Substitutions in an antibody against a beta-catenin-like protein

The target is the beta-catenin-like protein 1 N-terminal domain-containing protein from Pentapetalae: MLSFAFGVIPVSKKNKKKGFKEELEERLISLIASLFGGILRGSRRERLLIKFVEHECEKIDRLMELYMRYSNRVKAETERLNDIELDDLEMDEEEKYNRKLDSGLYTLQLIAVILGHLWTSEHPQMRARIELLLKQNKLSRKDVKDVLQEYHGNVGDLEGPEEKERAQSKIQKFISAF

The starting antibody Fv, numbered sequentially along each chain, is: VH: QVQLVQSGAEVKKPGASVKVSCKASGYISIFSLIHWVRQAPGQGLEYMGWIRRFFGNTNYAQKFQGRVTMTRDTSISTVYMEVRRLRSDDTAVYYCATVYDGNVVWGQGTLVTVSS VL: DIVMTQSPSSLSASVGDRVTITCRASQNIGKYLHWYQHEPGKAPKLLIYAAGRLAGGVTSRFSGSGSGTDFTLTISTLQPEDFATYYCLQKENGVWTFGGGTKVDIK

Structure prediction before any mutation:
């Protein structure tokens, strides 16, 4: 058979490819993104933002480490998919995207959303730290903007069209501010 | 081992709506697209659009814009396709499909009959 | 939007005949053209992908060729099980476009 290899969302045995620590990190990233999305202003939002300034922006440093980890996983998967095409096998673009999402692109998109919230909060300390860490990793704000643009396209209207529009507008605001 | 299992046949009157389910089983990405295709009696295959499972975003073929709604329930690995304001020319077999392992896995089809 | 024009819309042939079906895209689609066989009451079956690659489990009587805008499906020696309707399919950005179909009937 000359079919493409395709990443399948694992049943119980394939779910064990992820370690316990990795699963917790992905859940924490998702929780943080949800908190920022649900806490729009007020003292609760400021308490959340302050966590990213505390201890010389320790949590921003951690967030950028995770960003790089998932970015590198997506790069590795992209290279693997390109190697398949070099063997004169056509891979469906839909399958390629699904495999990138499974490899870590979804989590990378969530991290970019968190960075968007931090950047648009306009705390100079956080902006300076994010900019520094991007440069140290040979990235730019454009790299984050590109990830956010892709996430913008993935937003569905399952919570209704008004909620979809609000979510997409927020993501566009992040993209514009970077 | 990847299967798409659809809901059973339906008979509807003009003006009503129909909602067809498609349940994915086996190893399929939660991010995969589920495509919908129909075939009216004596006609060719007609593309209706897609829904991406996890995100729930959709893309509808222009002919079906405004009449078709696709939704999903990730807890039971199921997507739904609804056609509103049914007409007699909506009588067709409706298929769900997904790209898997370089091929396309098809559901078994759901006959929807619209008669007055 | 891409339009896929398939010809002929139908044909009559005898067992043993060589059958040729064409599909034309309204714009260049490279080699991203697929051929399906469809029998009423069954799900469509992939025959050829990427213009000329034979799908797994498909007999070598089927072959495909072409690139750009003009594509051909050939059945070298028609068999009784080959009487069906054949569709070309193009995929772009997740959206599928089918040709109008070619019904192959027994003469």
């Amino acid at each position: 058979m000359l079919s493409f290899a395709f990443g399948v969302i694992p049943v119980s045995k394939k779910n064990k490819k992820k370690g316990f620590k990795e699963e917790l990190e992905e859940r924490l990233i998702s929780l943080i993104a949800s908190l920022f999305g649900g806490i729009l202003r007020g003292s609760r939002r400021e308490r959340l933002l302050i966590k990213f300034v505390e201890h010389e922006c320790e949590k921003i440093d951690r967030l950028m480490e995770l960003y790089m980890r998932y970015s590198n996983r997506v790069k590795a998967e992209t290279e693997r998919l390109n190697d398949i095409e070099l063997d004169d096998l056509e891979m469906d673009e839909e399958e390629k995207y699904n495999r990138k999402l499974d490899s870590g692109l979804y989590t990378l998109q969530l991290i970019a959303v968190i960075l968007g919230h931090l950047w648009t909060s306009e705390h100079p300390q956080m902006r300076a730290r994010i900019e520094l860490l991007l440069k140290q990793n040979k990235l730019s704000r454009k790299d984050v903007k590109d990830v956010l643009q892709e996430y913008h396209g993935n937003v569905g209207d399952l919570e209704g069209p008004e909620e979809k529009e609000r979510a997409q507008s927020k993501i566009q605001k992040f993209i514009s501010a970077f | 081992q990847v299967q798409l299992v659809q809901s059973g046949a339906e008979v509807k009157k003009p003006g009503a709506s129909v909602k067809v389910s498609c349940k994915a089983s086996g190893y399929i990405s939660i991010f995969s697209l589920i495509h919908w295709v129909r075939q009216a009696p004596g006609q060719g295959l007609e593309y209706m659009g897609w829904i991406r499972r996890f995100f729930g975003n959709t893309n509808y073929a222009q002919k079906f814009q405004g009449r078709v709604t696709m939704t999903r329930d990730t807890s039971i690995s199921t997507v739904y396709m609804e056609v509103r304001r049914l007409r007699s020319d909506d009588t067709a077999v409706y298929y769900c499909a997904t790209v898997y392992d370089g091929n396309v896995v098809w559901g078994q089809g759901t006959l929807v009959t619209v008669s007055s | 939007d891409i339009v896929m024009t398939q010809s002929p819309s139908s044909l009559s042939a005898s067992v043993g005949d060589r059958v040729t079906i064409t599909c034309r895209a309204s714009q260049n689609i490279g080699k991203y053209l697929h051929w399906y066989q469809h029998e009423p009451g069954k799900a469509p079956k992939l025959l050829i992908y990427a213009a000329g690659r034979l799908a797994g489990g498909v007999t070598s009587r089927f072959s495909g060729s072409g690139s750009g805008t003009d594509f051909t499906l050939t059945i070298s020696t028609l068999q009784p099980e080959d009487f069906a309707t054949y569709y070309c399919l193009q995929k772009e950005n997740g959206v599928w476009t089918f040709g109008g179909g070619t019904k192959v009937d027994i003469k």

Every structure and every statement about binding here is a computed prediction, not a measurement.

We begin, with the starting design as the reference, by putting asparagine in place of heavy Ser32, arginine in place of heavy His35, phenylalanine in place of heavy Gly56 and tyrosine in place of light Lys91. His35 hydrogen-bonds to target Glu94, Lys91 forms a salt bridge with target Asp92, and the other two only graze the target. The variant ranks worse. In a shifted pose, Arg35 pairs with target Asp92 and Glu95, and Phe56 meets target Gly156 and Leu158. These gains may not repay losing the original polar contacts.

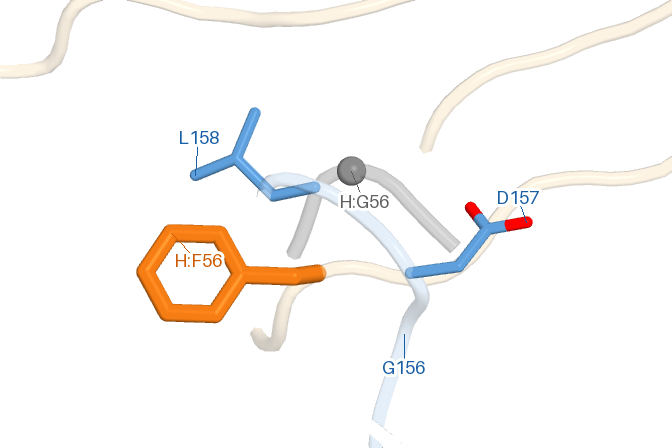
Phenylalanine in place of heavy Gly56 near target Gly156, Asp157 and Leu158, with the old side chain gray, the new orange and the target blue. These views use one predicted model apiece and draw its polar contacts as dashes; some don't hold up in repeat predictions, and the text doesn't count them.

Next come lysine in place of heavy Phe31, phenylalanine in place of heavy Leu33 and threonine in place of light Arg53. Phe31 lies against target Leu101, Asp102 and Tyr106, Leu33 against target Glu94, and Arg53 pairs with target Asp88. We expect a far weaker binder. No reliable pose emerges, perhaps because a ring and a salt bridge disappear together.

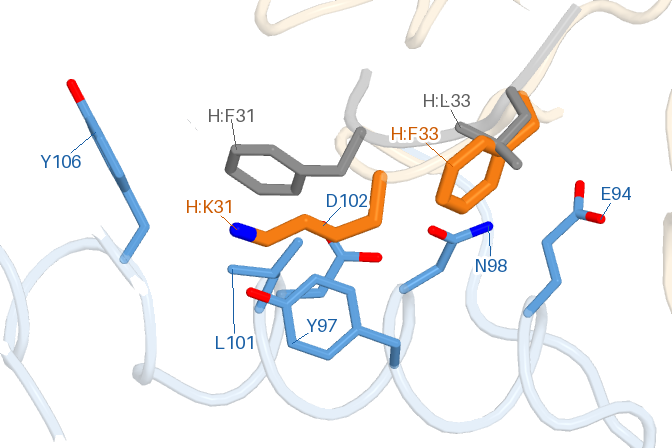
Heavy Lys31 and Phe33, overlaid on the reference pose, near target Glu94, Leu101 and Tyr106.

Now take aspartate in place of heavy Ser32, proline in place of heavy Asn57 and threonine in place of heavy Asp101. Ser32 brushes target Asn98, Asn57 hydrogen-bonds to the backbone of target Gly153, and the backbone of Asp101 bonds to target Glu95. This ranks far worse, and its placement is uncertain. Proline cannot donate a hydrogen bond, and aspartate may be unwelcome beside an acidic helix.

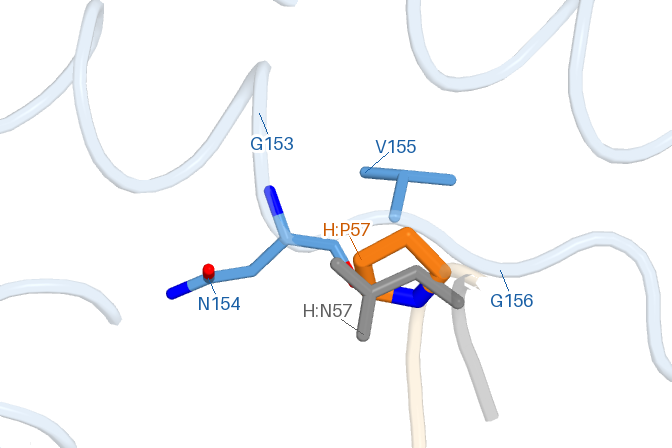
Heavy Pro57, overlaid on the reference pose, beside target Gly153 to Gly156.

The following step puts isoleucine in place of heavy Tyr27, which touches target Val11, and asparagine in place of heavy Phe55, which nestles among target Leu101, Tyr106 and Asn154. Affinity is expected to fall sharply. The pose shifts, Ile27 holds no contact, and Asn55 reaches the backbone of target Asn154 but leaves Leu101 and Tyr106. A small amide probably cannot cover them as a ring does.

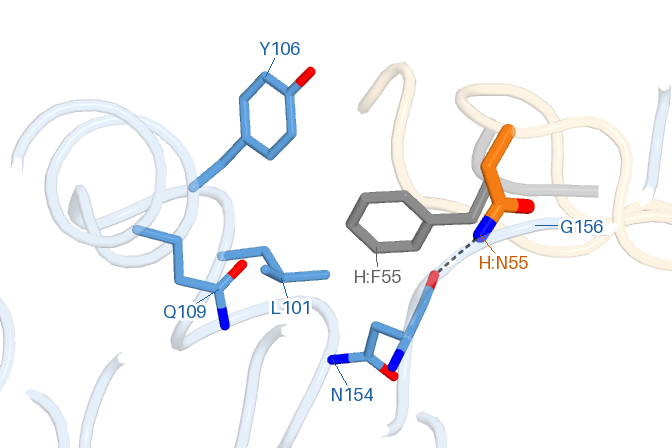
Asparagine in place of heavy Phe55, with target Leu101, Tyr106 and Asn154.

Consider serine in place of heavy Phe31, leucine in place of heavy Arg52 and threonine in place of light Tyr32. Besides Phe31's helix contacts, this involves Arg52's hold on target Tyr97 and Asn98, and Tyr32's on target Glu90. The ranking is about the same, so we keep the reference. The antibody sits differently, however, with Ser31 bonding to target Asn82 and Lys100 and Leu52 against target Thr78. The tie therefore says little about the original site.

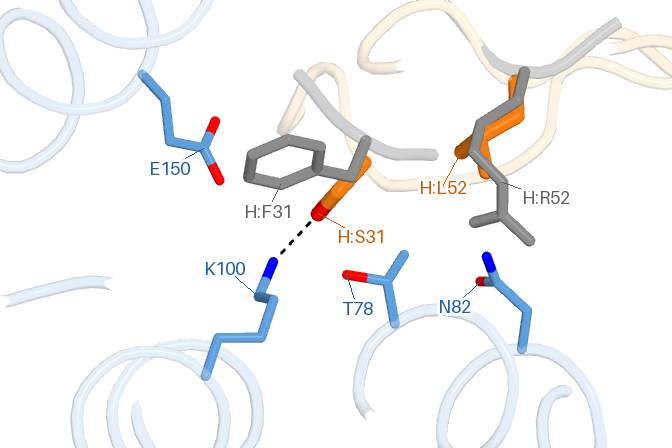
Heavy Ser31 and Leu52 near target Thr78, Asn82 and Lys100, with the old binder overlaid on the new pose.

Then we have phenylalanine in place of heavy Ile30, isoleucine in place of heavy Phe31 and histidine in place of heavy Asp101. Ile30 has no lasting contact, while the other two meet target Tyr106 and Glu95 respectively. A much weaker binder is expected, with no dependable pose. Greasiness alone may not replace a flat ring at 31, though the other substitutions could be responsible.

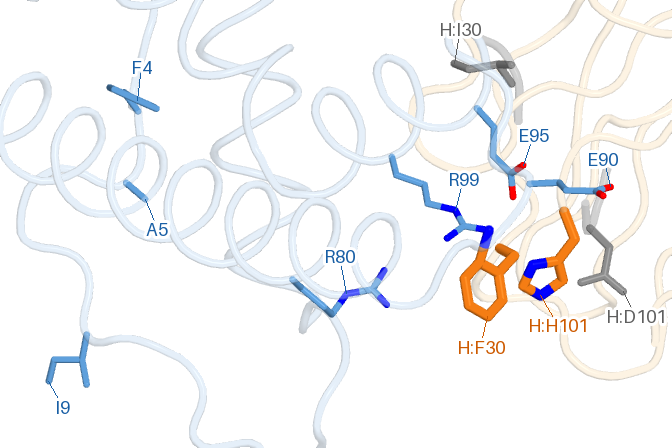
Heavy Phe30 and His101, with target residues including Phe4, Ile9 and Glu95.

Another step puts asparagine in place of both heavy Phe31 and heavy Phe55, the rings sharing target Leu101 and Tyr106. The pair is expected to reduce affinity greatly. The complex cannot be modelled with confidence, plausibly because that hydrophobic patch loses much of its cover.

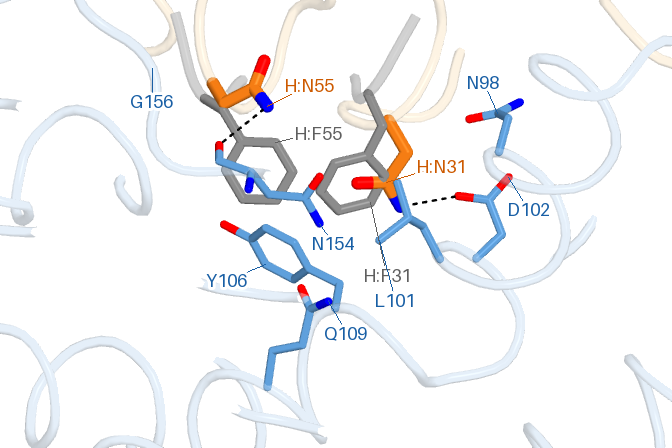
Asparagines in place of heavy Phe31 and Phe55 around target Leu101 and Tyr106.

On the heavy chain again, we try arginine in place of Gly26, tyrosine in place of Ile28, histidine in place of Ser29 and tyrosine in place of Phe54. The first two make no stable contact, Ser29 hydrogen-bonds to target Asp102, and Phe54 leans on target Tyr106. The result ranks far worse and has no trustworthy pose. Three larger side chains might distort the first heavy loop.

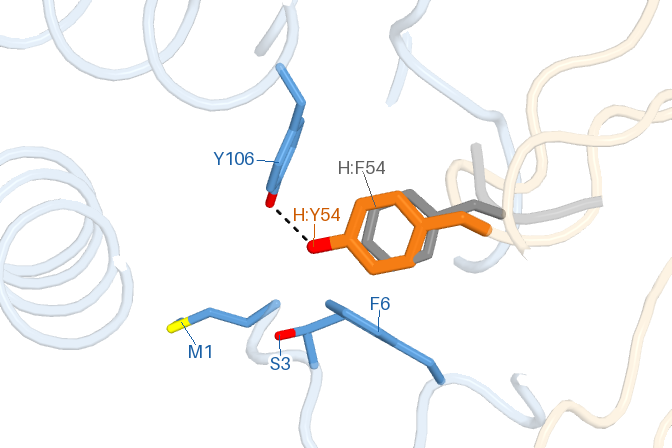
Tyrosine in place of heavy Phe54, with target Met1, Ser3, Phe6 and Tyr106.

Now come arginine in place of heavy Phe31, asparagine in place of heavy His35, valine in place of heavy Gly102 and phenylalanine in place of light Tyr32. The old residues touch target Tyr106, Glu94, Glu95 and Glu90 respectively. Here we expect a far weaker binder, and no pose is convincing. Losing the ring may matter, as may crowding where glycine's backbone bonded to the target.

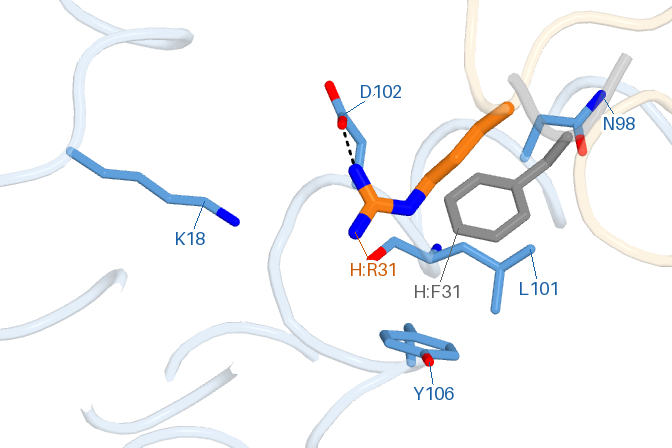
Arginine in place of heavy Phe31 near target Leu101, Asp102 and Tyr106.

Next we put lysine in place of heavy Tyr27, threonine in place of heavy Ile28, glycine in place of heavy Phe31 and threonine in place of light Tyr49. Only Tyr27, at target Val11, and Phe31, on the target helix, have steady contacts. The design ranks far worse, without a credible pose. Glycine offers no side chain for packing and may loosen the loop.

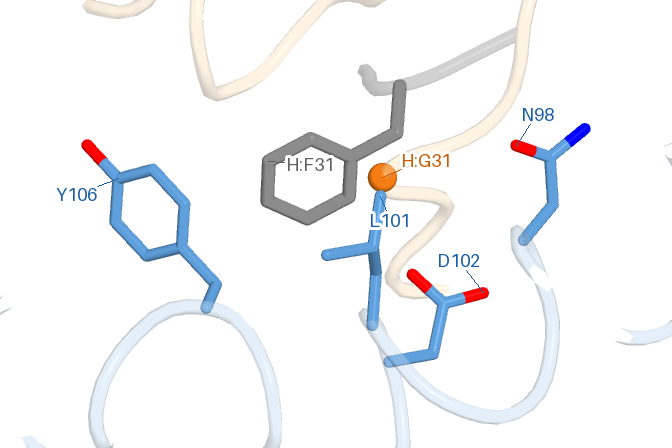
Glycine in place of heavy Phe31, facing target Asn98, Leu101, Asp102 and Tyr106.

Take, all in the heavy chain, arginine in place of Tyr27, tyrosine in place of Phe31, valine in place of Phe54 and tyrosine in place of Phe55. Tyr27 touches target Val11, and the three phenylalanines gather around target Tyr106. This is expected to be a stronger binder, and it becomes the reference. The pose shifts, and Arg27 holds no contact, but Tyr31 and Val54 keep their predecessors' partners. Tyr55 keeps its packing, adds target Tyr151, and hydrogen-bonds to target Gln109 and Asn154. A hydroxyl-bearing ring seems to suit a hydrophobic patch with a polar rim, although no substitution is tested alone.

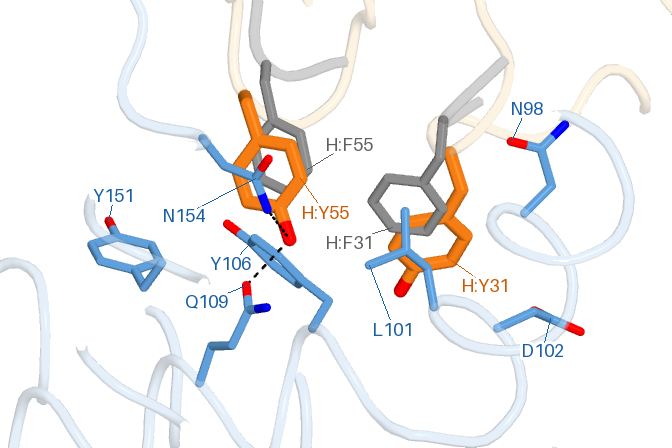
Tyrosines in place of heavy Phe31 and Phe55, with target Leu101, Tyr106, Gln109, Tyr151 and Asn154.

From there we try serine in place of heavy Val99, asparagine in place of heavy Asp101 and asparagine in place of light Gly94. Val99 rests on target Glu94 and Glu95, which the other two scarcely reach. The combination ranks better, and we carry it forward. Light Asn94 now packs against target Glu94, while Ser99 and Asn101 make only glancing contact. Removing a negative charge near these glutamates may help, but the contacts do not settle it.

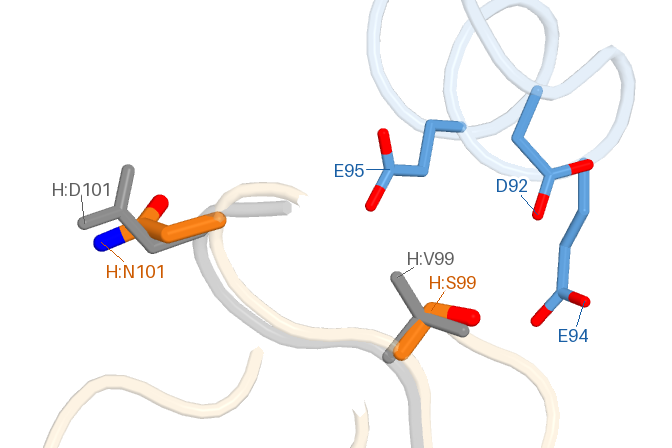
Heavy Ser99 and Asn101 beside target Asp92, Glu94 and Glu95.

Then comes glycine in place of heavy Asn103, which has no steady partner, with phenylalanine in place of light Tyr32, now hydrogen-bonded to target Glu90. Expected affinity is essentially unchanged, and the reference stays. Neither new residue holds the target, suggesting that this hydrogen bond contributes little.

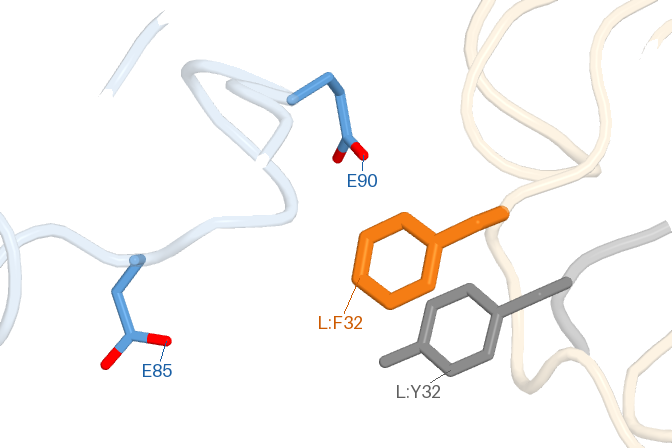
Phenylalanine in place of light Tyr32 near target Glu85 and Glu90.

We turn to threonine in place of heavy Ser32 and methionine in place of heavy Ile51, which only skim target Asn98 and Leu158 respectively. Together they are expected to enhance affinity, giving a new reference. Both now pack against those partners, and heavy Gly56 and Thr58 gain hydrogen bonds to target Asp157. An added methyl group and a longer, flexible side chain probably fill small gaps.

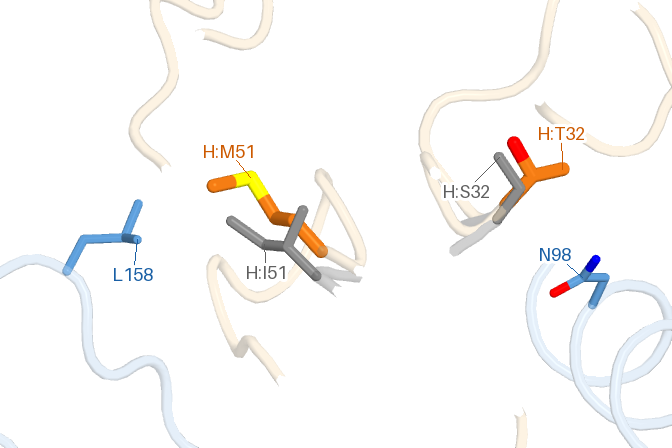
Heavy Thr32 and Met51 with target Asn98 and Leu158.

Now consider lysine in place of both heavy Arg27 and heavy Tyr55, methionine in place of heavy Asn101 and phenylalanine in place of light Tyr49. Only Tyr55 is steadily engaged, spanning target Leu101, Tyr106, Gln109, Tyr151 and Asn154. The variant ranks far worse, with no reliable pose. The likeliest cause is exchanging that well-connected ring for a flexible, charged side chain.

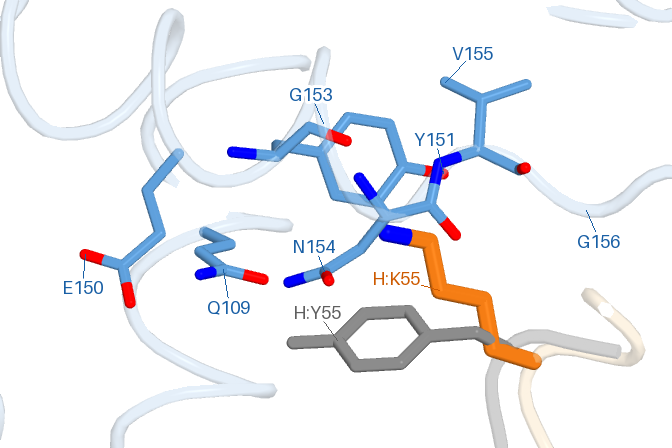
Heavy Lys55, overlaid on the reference pose, near target Gln109, Tyr151 and Asn154.

The best design overall is thus the reference carrying heavy Thr32 and Met51. It ranks far better than the start, and its interface is predicted with confidence: VH: QVQLVQSGAEVKKPGASVKVSCKASGRISIYTLIHWVRQAPGQGLEYMGWMRRVYGNTNYAQKFQGRVTMTRDTSISTVYMEVRRLRSDDTAVYYCATSYNGNVVWGQGTLVTVSS VL: DIVMTQSPSSLSASVGDRVTITCRASQNIGKYLHWYQHEPGKAPKLLIYAAGRLAGGVTSRFSGSGSGTDFTLTISTLQPEDFATYYCLQKENNVWTFGGGTKVDIK

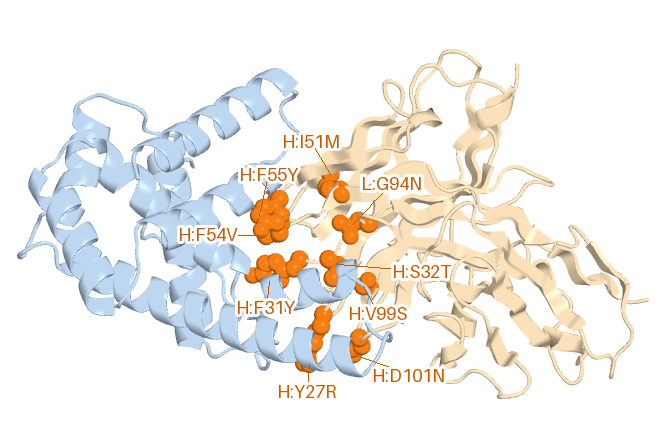
The final complex, with the target pale blue, the binder pale orange and side chains differing from the start as orange spheres.

So what does this target want? At this site, the predictions favor aromatic rings at heavy 31 and 55 over target Leu101 and Tyr106, especially a tyrosine at 55 that also reaches target Gln109 and Asn154. Valine can serve at heavy 54. They favor threonine at heavy 32 against target Asn98, and methionine at heavy 51 against target Leu158, with heavy Gly56 and Thr58 bonding to target Asp157.

The favored design also keeps heavy Arg52 at target Tyr97 and Asn98, heavy His35 at target Glu94, and light Arg53 and Lys91 paired with target Asp88 and Asp92. Neutral asparagine at heavy 101 accompanies an improvement, though threonine, histidine and methionine there do not.

Above all, the predictions argue against removing either ring: every such variant ranks far worse or moves to a different pose. Because the substitutions always come in groups, each of these preferences remains an inference.